Scientist: The target is a DUF4145 domain-containing protein from Pseudomonadota, and the binder is a nanobody.
Target sequence: MQSELFENELEQSTELLRTGYVTAAAVIAGVVLETHIRTLCNERDIQIGKLDKMNSDLAKANVYNLSVQKRITAIADIRNKAAHGRTTEFVESDVVDMISYIQRFLSDYP
Starting nanobody sequence: EVQLVESGGGLVQAGGSLRLSCVASGINSNIDNMAWYRQPPGNERDWVATILGDAIYYADSVKGRFTVSRDNAKNTLYLQMNSLEPEDTATYYCWDYGNEIWGQGTLVTVSS

Here is the predicted structure of the unmutated complex.
């Protein structure tokens, strides 16, 4: 059920990117990422908080490894820029990579 | 040239409500794909809400309290803010995703 909701929003993010709305795509993809990270934390009784802390705690709990943690950190930077309105600090290819990885992440860590 | 003008900010007591307006004008202006952002004093600008066609998304911190709507006839985007808290104090900006422009901002101050 949550996977279906995230897939619909991520599909919307992909369509936004395809039609030239790069910042909107990053915002929506960022919502998908943070929501899923929060879900993973809740399922494991890990405290909800800032994205970077939740990411670190999930890795410490061996939900995923350091390589995954580093990728989440990198795409969270794009999400932070979009969320802070720093619209000139990322480009379309950054958001393509972000969405692609989030799709894989949702599949690998349901 | 597309311009965005926000209005409706002011001083309000905690628990109160305000409605902000963002009027878009100029050739190729529309309010189809818009966002609200806010900048608290001394802090970075933060995303509040996004409207993309019929889809509306909210930041967790405002979900259930804020509502975005539009009036196409007036080319105006609204942000209805209810149950205001001191942490909602900020300058509120509208952003046009298509034209990639900001409005001038409108200040909202929520007193405790």
């Amino acid at each position: 059920m949550q996977s279906e909701l995230f897939e619909n929003e991520l599909e919307q993010s992909t369509e936004l990117l395809r039609t030239g709305y790069v910042t909107a795509a990053a915002v929506i993809a960022g919502v998908v990422l943070e929501t899923h990270i929060r879900t993973l934390c809740n399922e494991r009784d890990i405290q909800i908080g800032k994205l970077d802390k939740m990411n670190s705690d999930l890795a410490k709990a061996n939900v995923y490894n350091l390589s995954v943690q580093k990728r989440i950190t990198a795409i969270a930077d794009i999400r932070n820029k979009a969320a802070h309105g720093r619209t000139t600090e990322f480009v379309e290819s950054d958001v393509v990579d972000m969405i692609s990885y989030i799709q894989r992440f949702l599949s690998d860590y349901p | 040239e597309v311009q965005l003008v926000e209005s409706g900010g002011g001083l309000v007591q905690a628990g109160g409500s305000l409605r902000l307006s963002c009027v878009a004008s100029g050739i190729n202006s529309n309010i189809d794909n818009m966002a609200w952002y806010r900048q608290p004093p001394g802090n970075e600008r933060d995303w509040v809400a996004t409207i993309l066609g019929d889809a509306i998304y909210y930041a967790d911190s405002v979900k259930g309290r804020f509502t975005v709507s539009r009036d196409n006839a007036k080319n105006t985007l609204y942000l209805q803010m209810n149950s205001l808290e001191p942490e909602d104090t900020a300058t509120y900006y509208c952003w046009d995703y298509g034209n990639e422009i900001w409005g001038q901002g409108t200040l909202v101050t929520v007193s405790s």
Every structure and every binding outcome discussed here is computed; none of it has been measured.

Scientist: Numbering each chain sequentially, the first trial combines N33I, L52V and Y97L in the binder. What outcome for binding would you anticipate?

Colleague: A large decline is predicted, so the starting design stays the incumbent. In it, the binder's N33 (CDR1) hydrogen-bonds to and packs against the target's Y21, L52 (CDR2) packs on the target's L16, A24 and I28, and Y97 (CDR3) lies against Y21, T23 and A24. With all three changed, the model can't place the new side chains reliably. Leucine may be a poor stand-in for the aromatic ring at 97, but this trial can't separate the three.

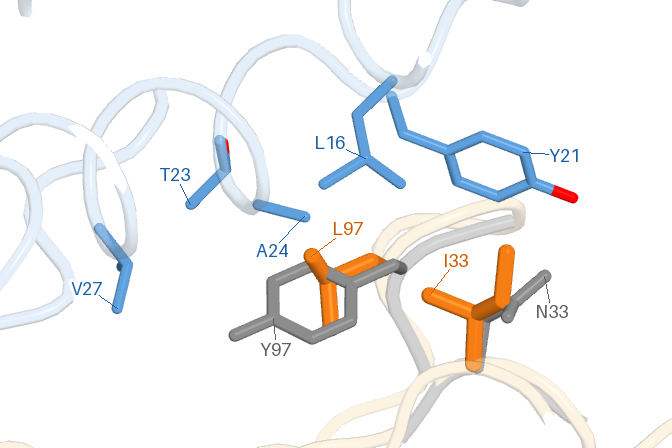
Close-up of Y97L and N33I in the binder, old side chains gray and new ones orange, with the target's L16, Y21, T23, A24 and V27 in blue. The close-ups each come from a single predicted structure, whose polar contacts are dashed; some don't hold up in repeat predictions, and the text doesn't count them.

Scientist: Next, Y97V alone. Does it help or hurt?

Colleague: It hurts, and badly, according to the prediction. The incumbent is unchanged. Y97 packs on the target's Y21, T23 and A24, whereas V97 has no dependable modelled position. This time nothing else changes, so the loss belongs to position 97. Valine is smaller and has no aromatic ring, which probably leaves that patch poorly covered.

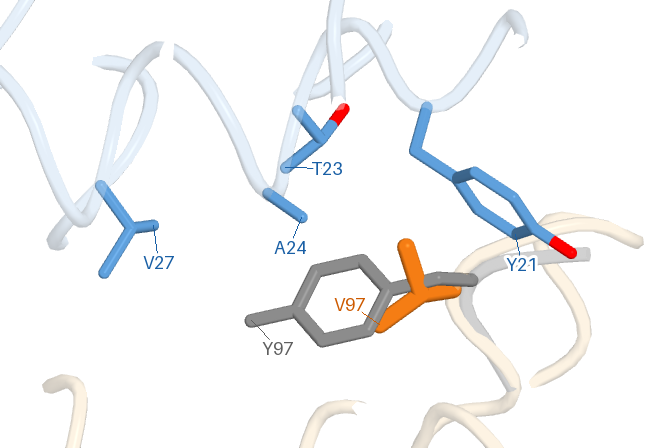
Close-up of Y97V in the binder, with the target's Y21, T23, A24 and V27.

Scientist: Now N33V, L52T and Y57W together, the last two in CDR2. Is that an upgrade over the incumbent for binding?

Colleague: Yes, a predicted upgrade, and all three substitutions are carried forward. The contacts don't explain it. V33 still packs on the target's Y21 but gives up N33's hydrogen bond. T52 keeps L16 and loses A24 and I28. Y57 packed on E9, Q12 and I28 and hydrogen-bonded to Q12; W57 packs on Q12 and I28 only. Even Y97 loses its contact with Y21. Perhaps tryptophan's larger aromatic surface compensates, but the trial doesn't isolate it.

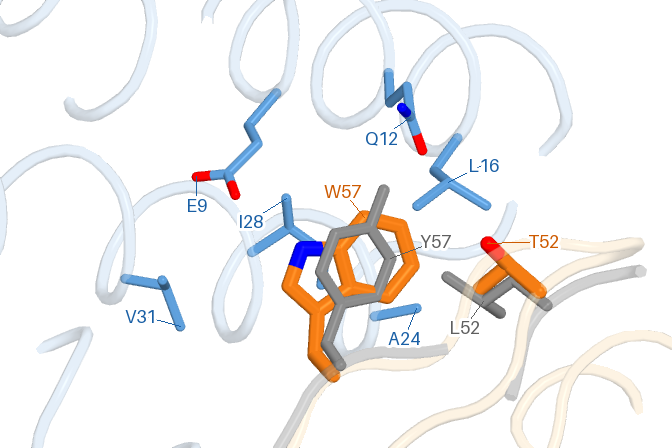
Close-up of Y57W and L52T in the binder, with the target's E9, Q12, L16, A24, I28 and V31.

Scientist: From that new incumbent, suppose you tried V33K, W57I and G98M. What would you anticipate?

Colleague: A steep decline in predicted binding, so none is kept. V33 was packing on the target's Y21, W57 on Q12 and I28, and G98, in CDR3, was just brushing Y21. None of the replacements settles into a trustworthy position. Lysine puts a positive charge where a small greasy side chain had been, which may be part of the trouble, though the blame can't be divided.

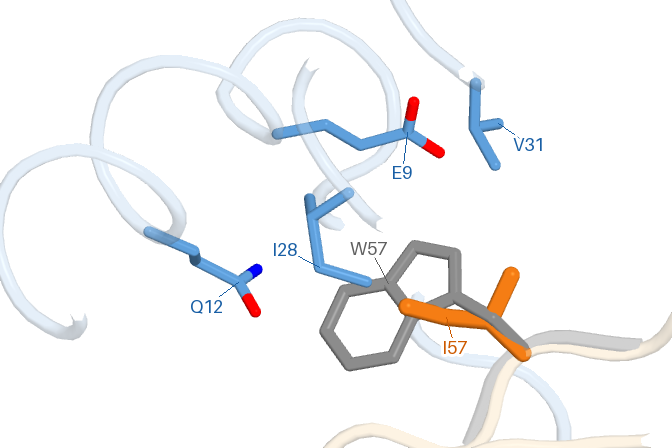
Close-up of W57I in the binder, with the target's E9, Q12, I28 and V31.

Scientist: Do V33D, Y97K and G98S, made together, help or hurt?

Colleague: They hurt; the predicted loss is large and the incumbent holds. V33 packs on the target's Y21, Y97 on T23 and A24, and G98 lightly meets Y21. After the change, the model isn't sure where any of the three goes. Two of them bring charge to spots that had been held by uncharged side chains, a likely handicap, but again the trial tests them only as a group.

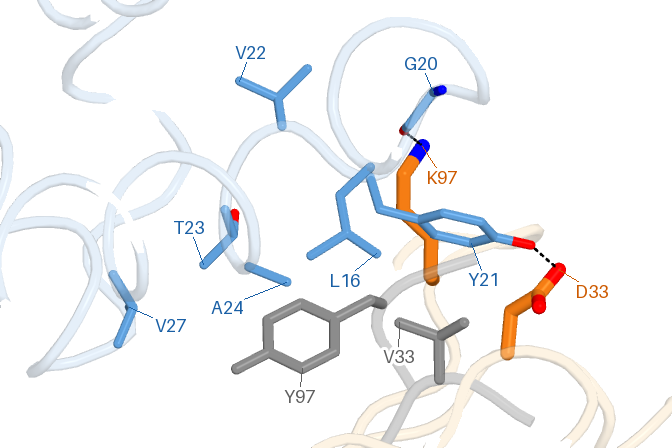
Close-up of Y97K and V33D in the binder, with the target's L16, G20, Y21, V22, T23, A24 and V27.

Scientist: What about I56V, Y97F and G98E? Is that combination an upgrade over the incumbent?

Colleague: No, it's predicted to be a severe downgrade, and it is dropped. The contacts give little clue why. F97 packs on the target's T23 and A24 just as Y97 did, E98 grazes Y21 as G98 did, and position 56 has no steady contact either way. The binder's T50 even gains packing on I28. So the cause stays open, and Y97F isn't judged on its own here.

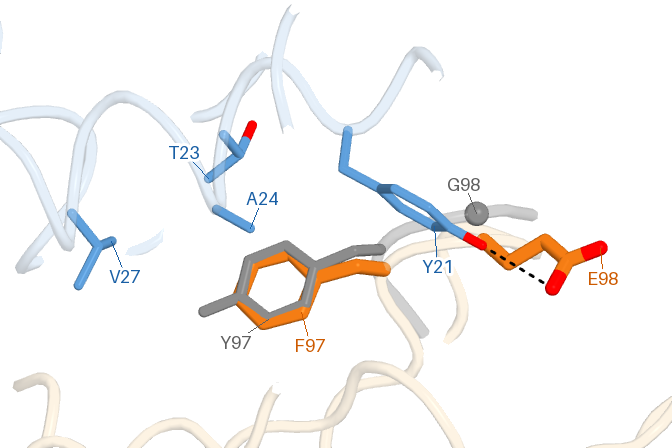
Close-up of Y97F and G98E in the binder, with the target's Y21, T23, A24 and V27.

Scientist: Take Y97L by itself, then, against the present incumbent. What outcome for binding would you anticipate?

Colleague: A marked decline, by prediction, and the incumbent keeps Y97. The tyrosine packs on the target's T23 and A24; the leucine has no reliable placement. Leucine is greasy and fairly bulky, so greasiness alone doesn't seem to be enough. The missing aromatic ring is the likelier reason.

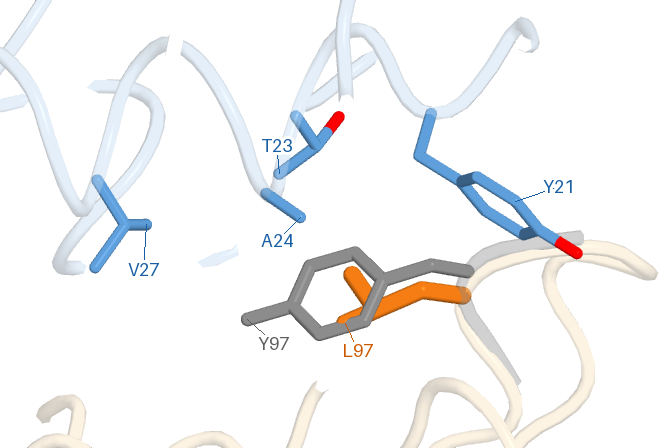
Close-up of Y97L in the binder, with the target's Y21, T23, A24 and V27.

Scientist: And W57S alone, in CDR2: does it help or hurt?

Colleague: It hurts, with a large predicted loss, so W57 stays. W57 packs on the target's Q12 and I28, and S57 can't be placed with any confidence. Serine is tiny and polar, so it probably can't replace the broad surface tryptophan offers. As a single substitution, this one does put the loss on position 57.

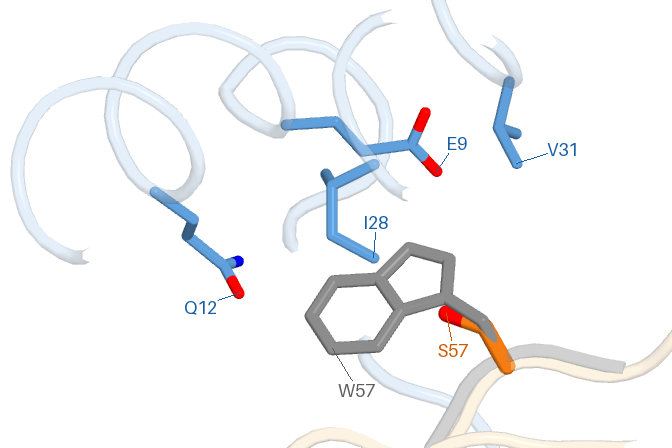
Close-up of W57S in the binder, with the target's E9, Q12, I28 and V31.

Scientist: Is T52D with I56V and Y97P an upgrade over the incumbent?

Colleague: No, the prediction is a heavy downgrade, and the incumbent is unchanged. T52 packs on the target's L16 and Y97 on T23 and A24, while I56 has no steady partner. All three replacements end up without a dependable position. Proline lacks tyrosine's ring, and aspartate would set a charge beside greasy L16. Either could matter, and the trial doesn't say which.

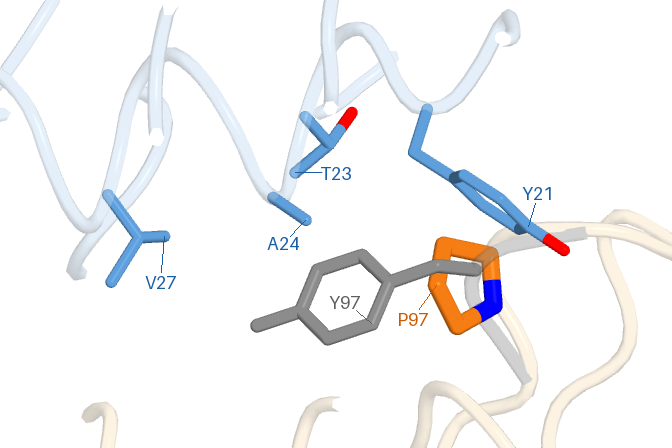
Close-up of Y97P in the binder, with the target's Y21, T23, A24 and V27.

Scientist: If you tried V33A in CDR1, what would you anticipate?

Colleague: A decline in predicted binding, though not on the scale of the losses at 97. V33 stays. Both the valine and the alanine pack on the target's Y21, so the contact partner is the same. Alanine is smaller, and presumably covers less of that tyrosine.

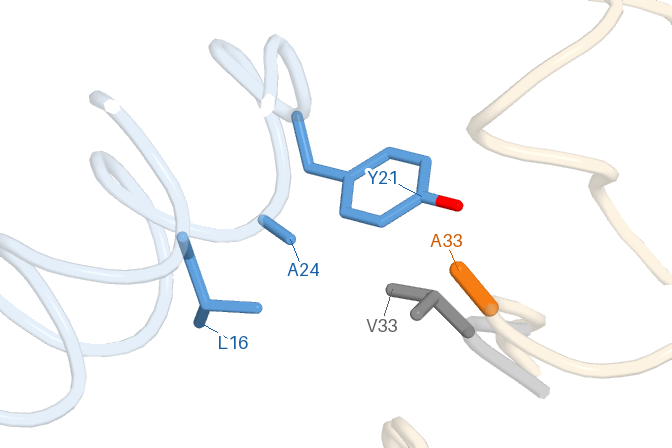
Close-up of V33A in the binder, with the target's L16, Y21 and A24.

Scientist: Does Y97R help or hurt?

Colleague: It hurts, again by a wide predicted margin, and the incumbent stands. Y97's packing on the target's T23 and A24 gives way to an arginine the model can't position reliably. Arginine is long enough to reach, so length isn't the obvious shortfall. It is charged and has no aromatic ring, which likely suits this patch badly.

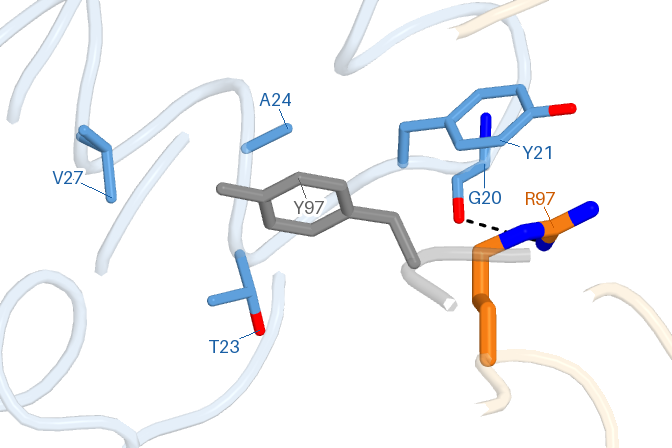
Close-up of Y97R in the binder, with the target's G20, Y21, T23, A24 and V27.

Scientist: D54T, in CDR2, changes a residue with no steady contact. Is it an upgrade over the incumbent?

Colleague: Yes, a predicted upgrade, and T54 is carried forward. D54 touches nothing consistently, while T54 just reaches the target's Q12. Threonine is polar but uncharged, which may sit more comfortably beside glutamine than aspartate's negative charge. The new contact is slight, so that reading is tentative.

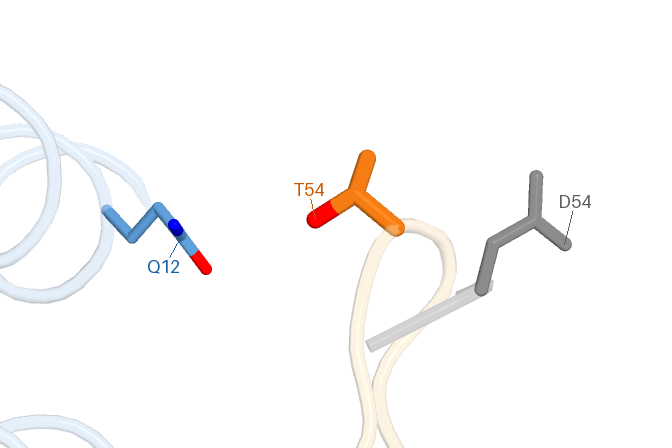
Close-up of D54T in the binder, with the target's Q12.

Scientist: Back to CDR1, with V33F on the updated incumbent. What outcome would you anticipate?

Colleague: A decline, the prediction says, so valine stays. Both V33 and F33 pack on the target's L16 and Y21, so the list of contacts doesn't account for the loss. Phenylalanine is much bulkier, and there may not be comfortable room for it.

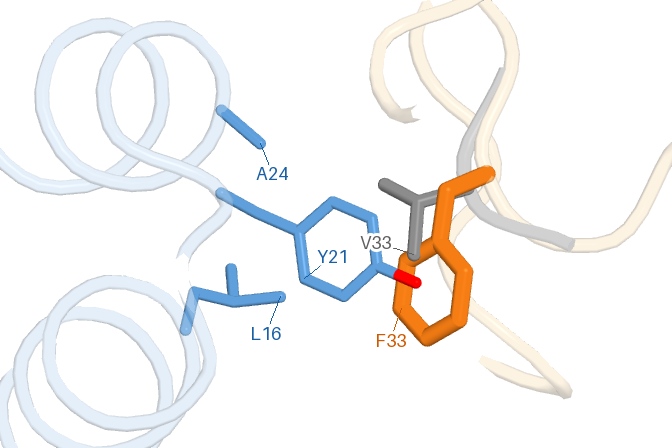
Close-up of V33F in the binder, with the target's L16, Y21 and A24.

Scientist: Do T52L, W57V and G98N together help or hurt?

Colleague: They hurt, with a large predicted drop, and none is kept. T52 packs on the target's L16, W57 on E9, I28 and V31, and G98 skims Y21. The replacements have no trustworthy placement. Valine gives up tryptophan's size and ring, a plausible weakness given what W57S did alone, but T52L and G98N can't be cleared or blamed.

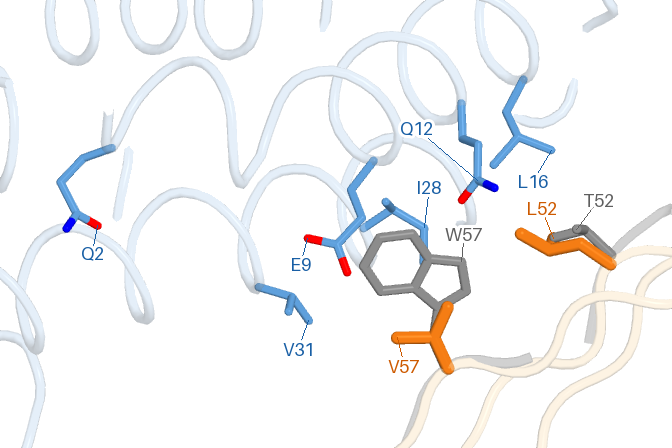
Close-up of W57V and T52L in the binder, with the target's Q2, E9, Q12, L16, I28 and V31.

Scientist: Is A55G, also in CDR2, an upgrade over the incumbent for binding?

Colleague: Yes, it's predicted to be an upgrade, and G55 joins the incumbent. Residue 55 itself only grazes the target's Q12, before and after. The difference shows up nearby, where the binder's W57 gains a hydrogen bond to the target's E9. Glycine is smaller and more flexible than alanine, which may let the loop settle so that W57 can make that bond.

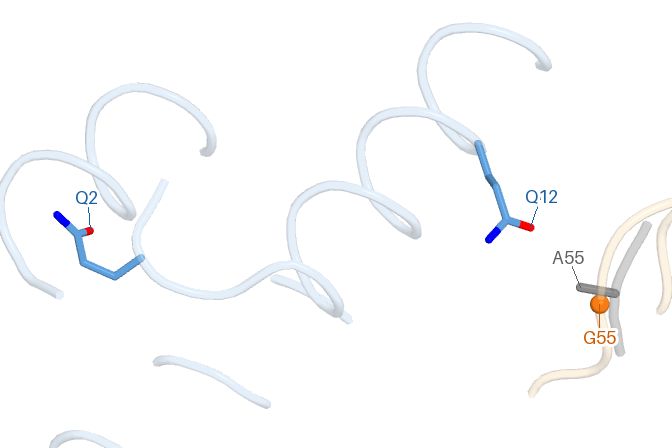
Close-up of A55G in the binder, with the target's Q2 and Q12.

Scientist: If you tried I31L, in CDR1, what would you anticipate?

Colleague: Essentially no change in predicted binding, so the incumbent keeps I31. Neither side chain has a steady contact with the target. V33 picks up packing on the target's L16, with no evident benefit. Isoleucine and leucine are close in size and greasiness, which fits the flat result.

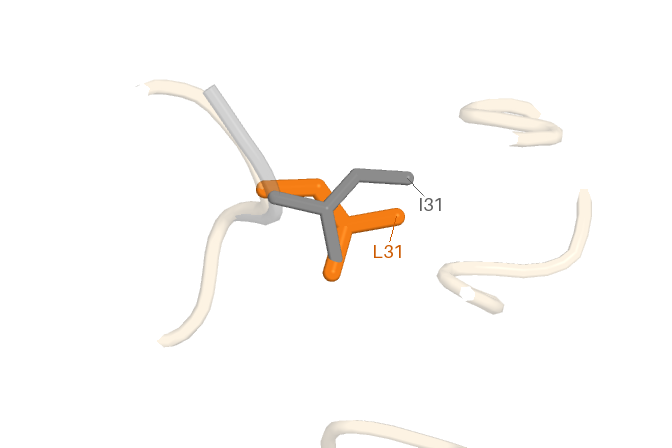
Close-up of I31L in the binder, with no target residue near enough to be drawn.

Scientist: Now V33L, W95Y and Y97Q, the last two in CDR3. Help or hurt?

Colleague: Hurt, and the predicted loss is large; the incumbent is unchanged. L33 still packs on the target's Y21, and Y95 still packs on T87 as W95 did. Position 97 changes more. Y97 packs on Y21, T23 and A24, while Q97 packs on A24 alone and its side chain hydrogen-bonds to A24's backbone. W57 also loses its bond to E9, though Y37 gains packing on H84. A polar side chain without a ring probably covers the patch less well, but the three substitutions came together.

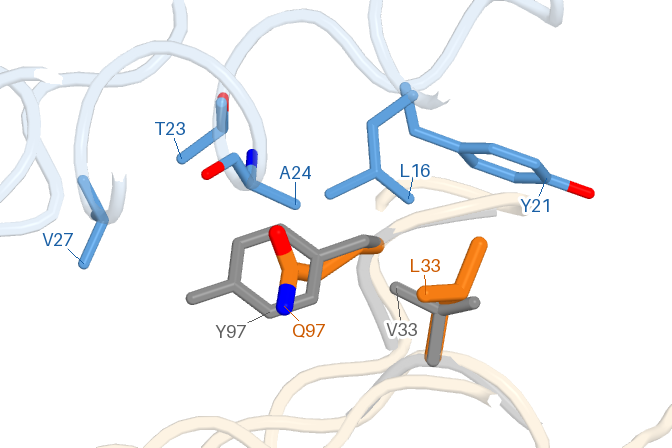
Close-up of Y97Q and V33L in the binder, with the target's L16, Y21, T23, A24 and V27.

Scientist: Is T50K an upgrade over the incumbent?

Colleague: No, it's a steep downgrade by prediction, and T50 stays. T50, at the edge of CDR2, only skims the target's V27, yet K50 has no dependable position. A long, positively charged side chain is likely unwelcome next to greasy V27. Light contact evidently doesn't make a position free to change.

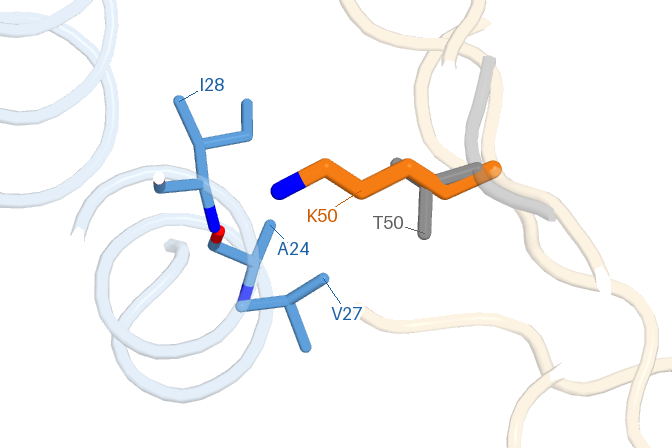
Close-up of T50K in the binder, with the target's A24, V27 and I28.

Scientist: And T50D, W57V and Y97T together: what outcome for binding would you anticipate?

Colleague: A severe decline is predicted, and the incumbent holds. T50 skims the target's V27, W57 hydrogen-bonds to E9 and packs on Q12 and I28, and Y97 packs on Y21, T23 and A24. None of the new side chains is placed reliably. Two aromatic rings go at once, which is probably costly, though T50D's share is unknown.

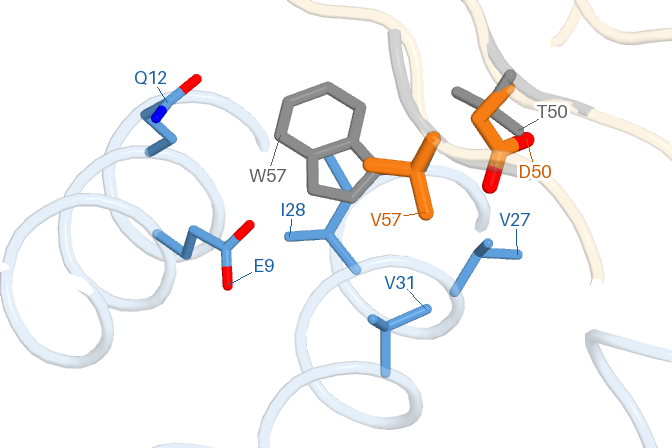
Close-up of W57V and T50D in the binder, with the target's E9, Q12, V27, I28 and V31.

Scientist: Which design is best overall?

Colleague: The one carrying N33V, L52T, D54T, A55G and Y57W, predicted to bind far better than the start.
Final nanobody sequence: EVQLVESGGGLVQAGGSLRLSCVASGINSNIDVMAWYRQPPGNERDWVATITGTGIWYADSVKGRFTVSRDNAKNTLYLQMNSLEPEDTATYYCWDYGNEIWGQGTLVTVSS

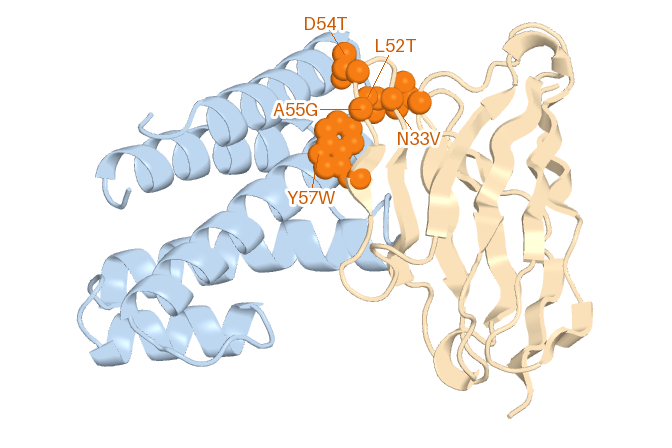
The whole final complex, target in pale blue and binder in pale orange, with the side chains that differ from the start as orange spheres.

Scientist: So what does this target want from a binder?

Colleague: Above all, the predictions favor tyrosine at 97, against the target's Y21, T23 and A24. Valine, leucine and arginine each fail there alone. Phenylalanine was tried only in company, so the value of the hydroxyl is unsettled.

At 57, they favor a large aromatic. Tryptophan packs on Q12 and I28 and hydrogen-bonds to E9; serine alone is far worse, and isoleucine and valine appear only in losing combinations. At 33, a mid-sized greasy valine suits Y21: alanine and phenylalanine are each worse alone, while charged residues failed only within groups.

Scientist: And the rest of CDR2?

Colleague: Threonine at 54, now hydrogen-bonded to Q12, and glycine at 55 each improved the prediction alone. Threonine at 52 packs on L16, but its benefit was never isolated. Keep threonine at 50 and avoid lysine there.

Scientist: What about positions that were barely tested, or not at all?

Colleague: G98 is best left alone, cautiously, since every change to it came in a losing group. W95 packs on T87, and its only replacement was in a group too. The framework contacts were never varied, so keeping them is simply prudent. W47 packs on V27, V31 and A83, Y37's side chain hydrogen-bonds to A82's backbone, R45 and D46 hydrogen-bond to H84, and D60 forms a salt bridge with R38. In short, the predictions favor aromatics at 57 and 97, a compact greasy residue at 33, small side chains at 54 and 55, and no lysine at 50 or arginine at 97.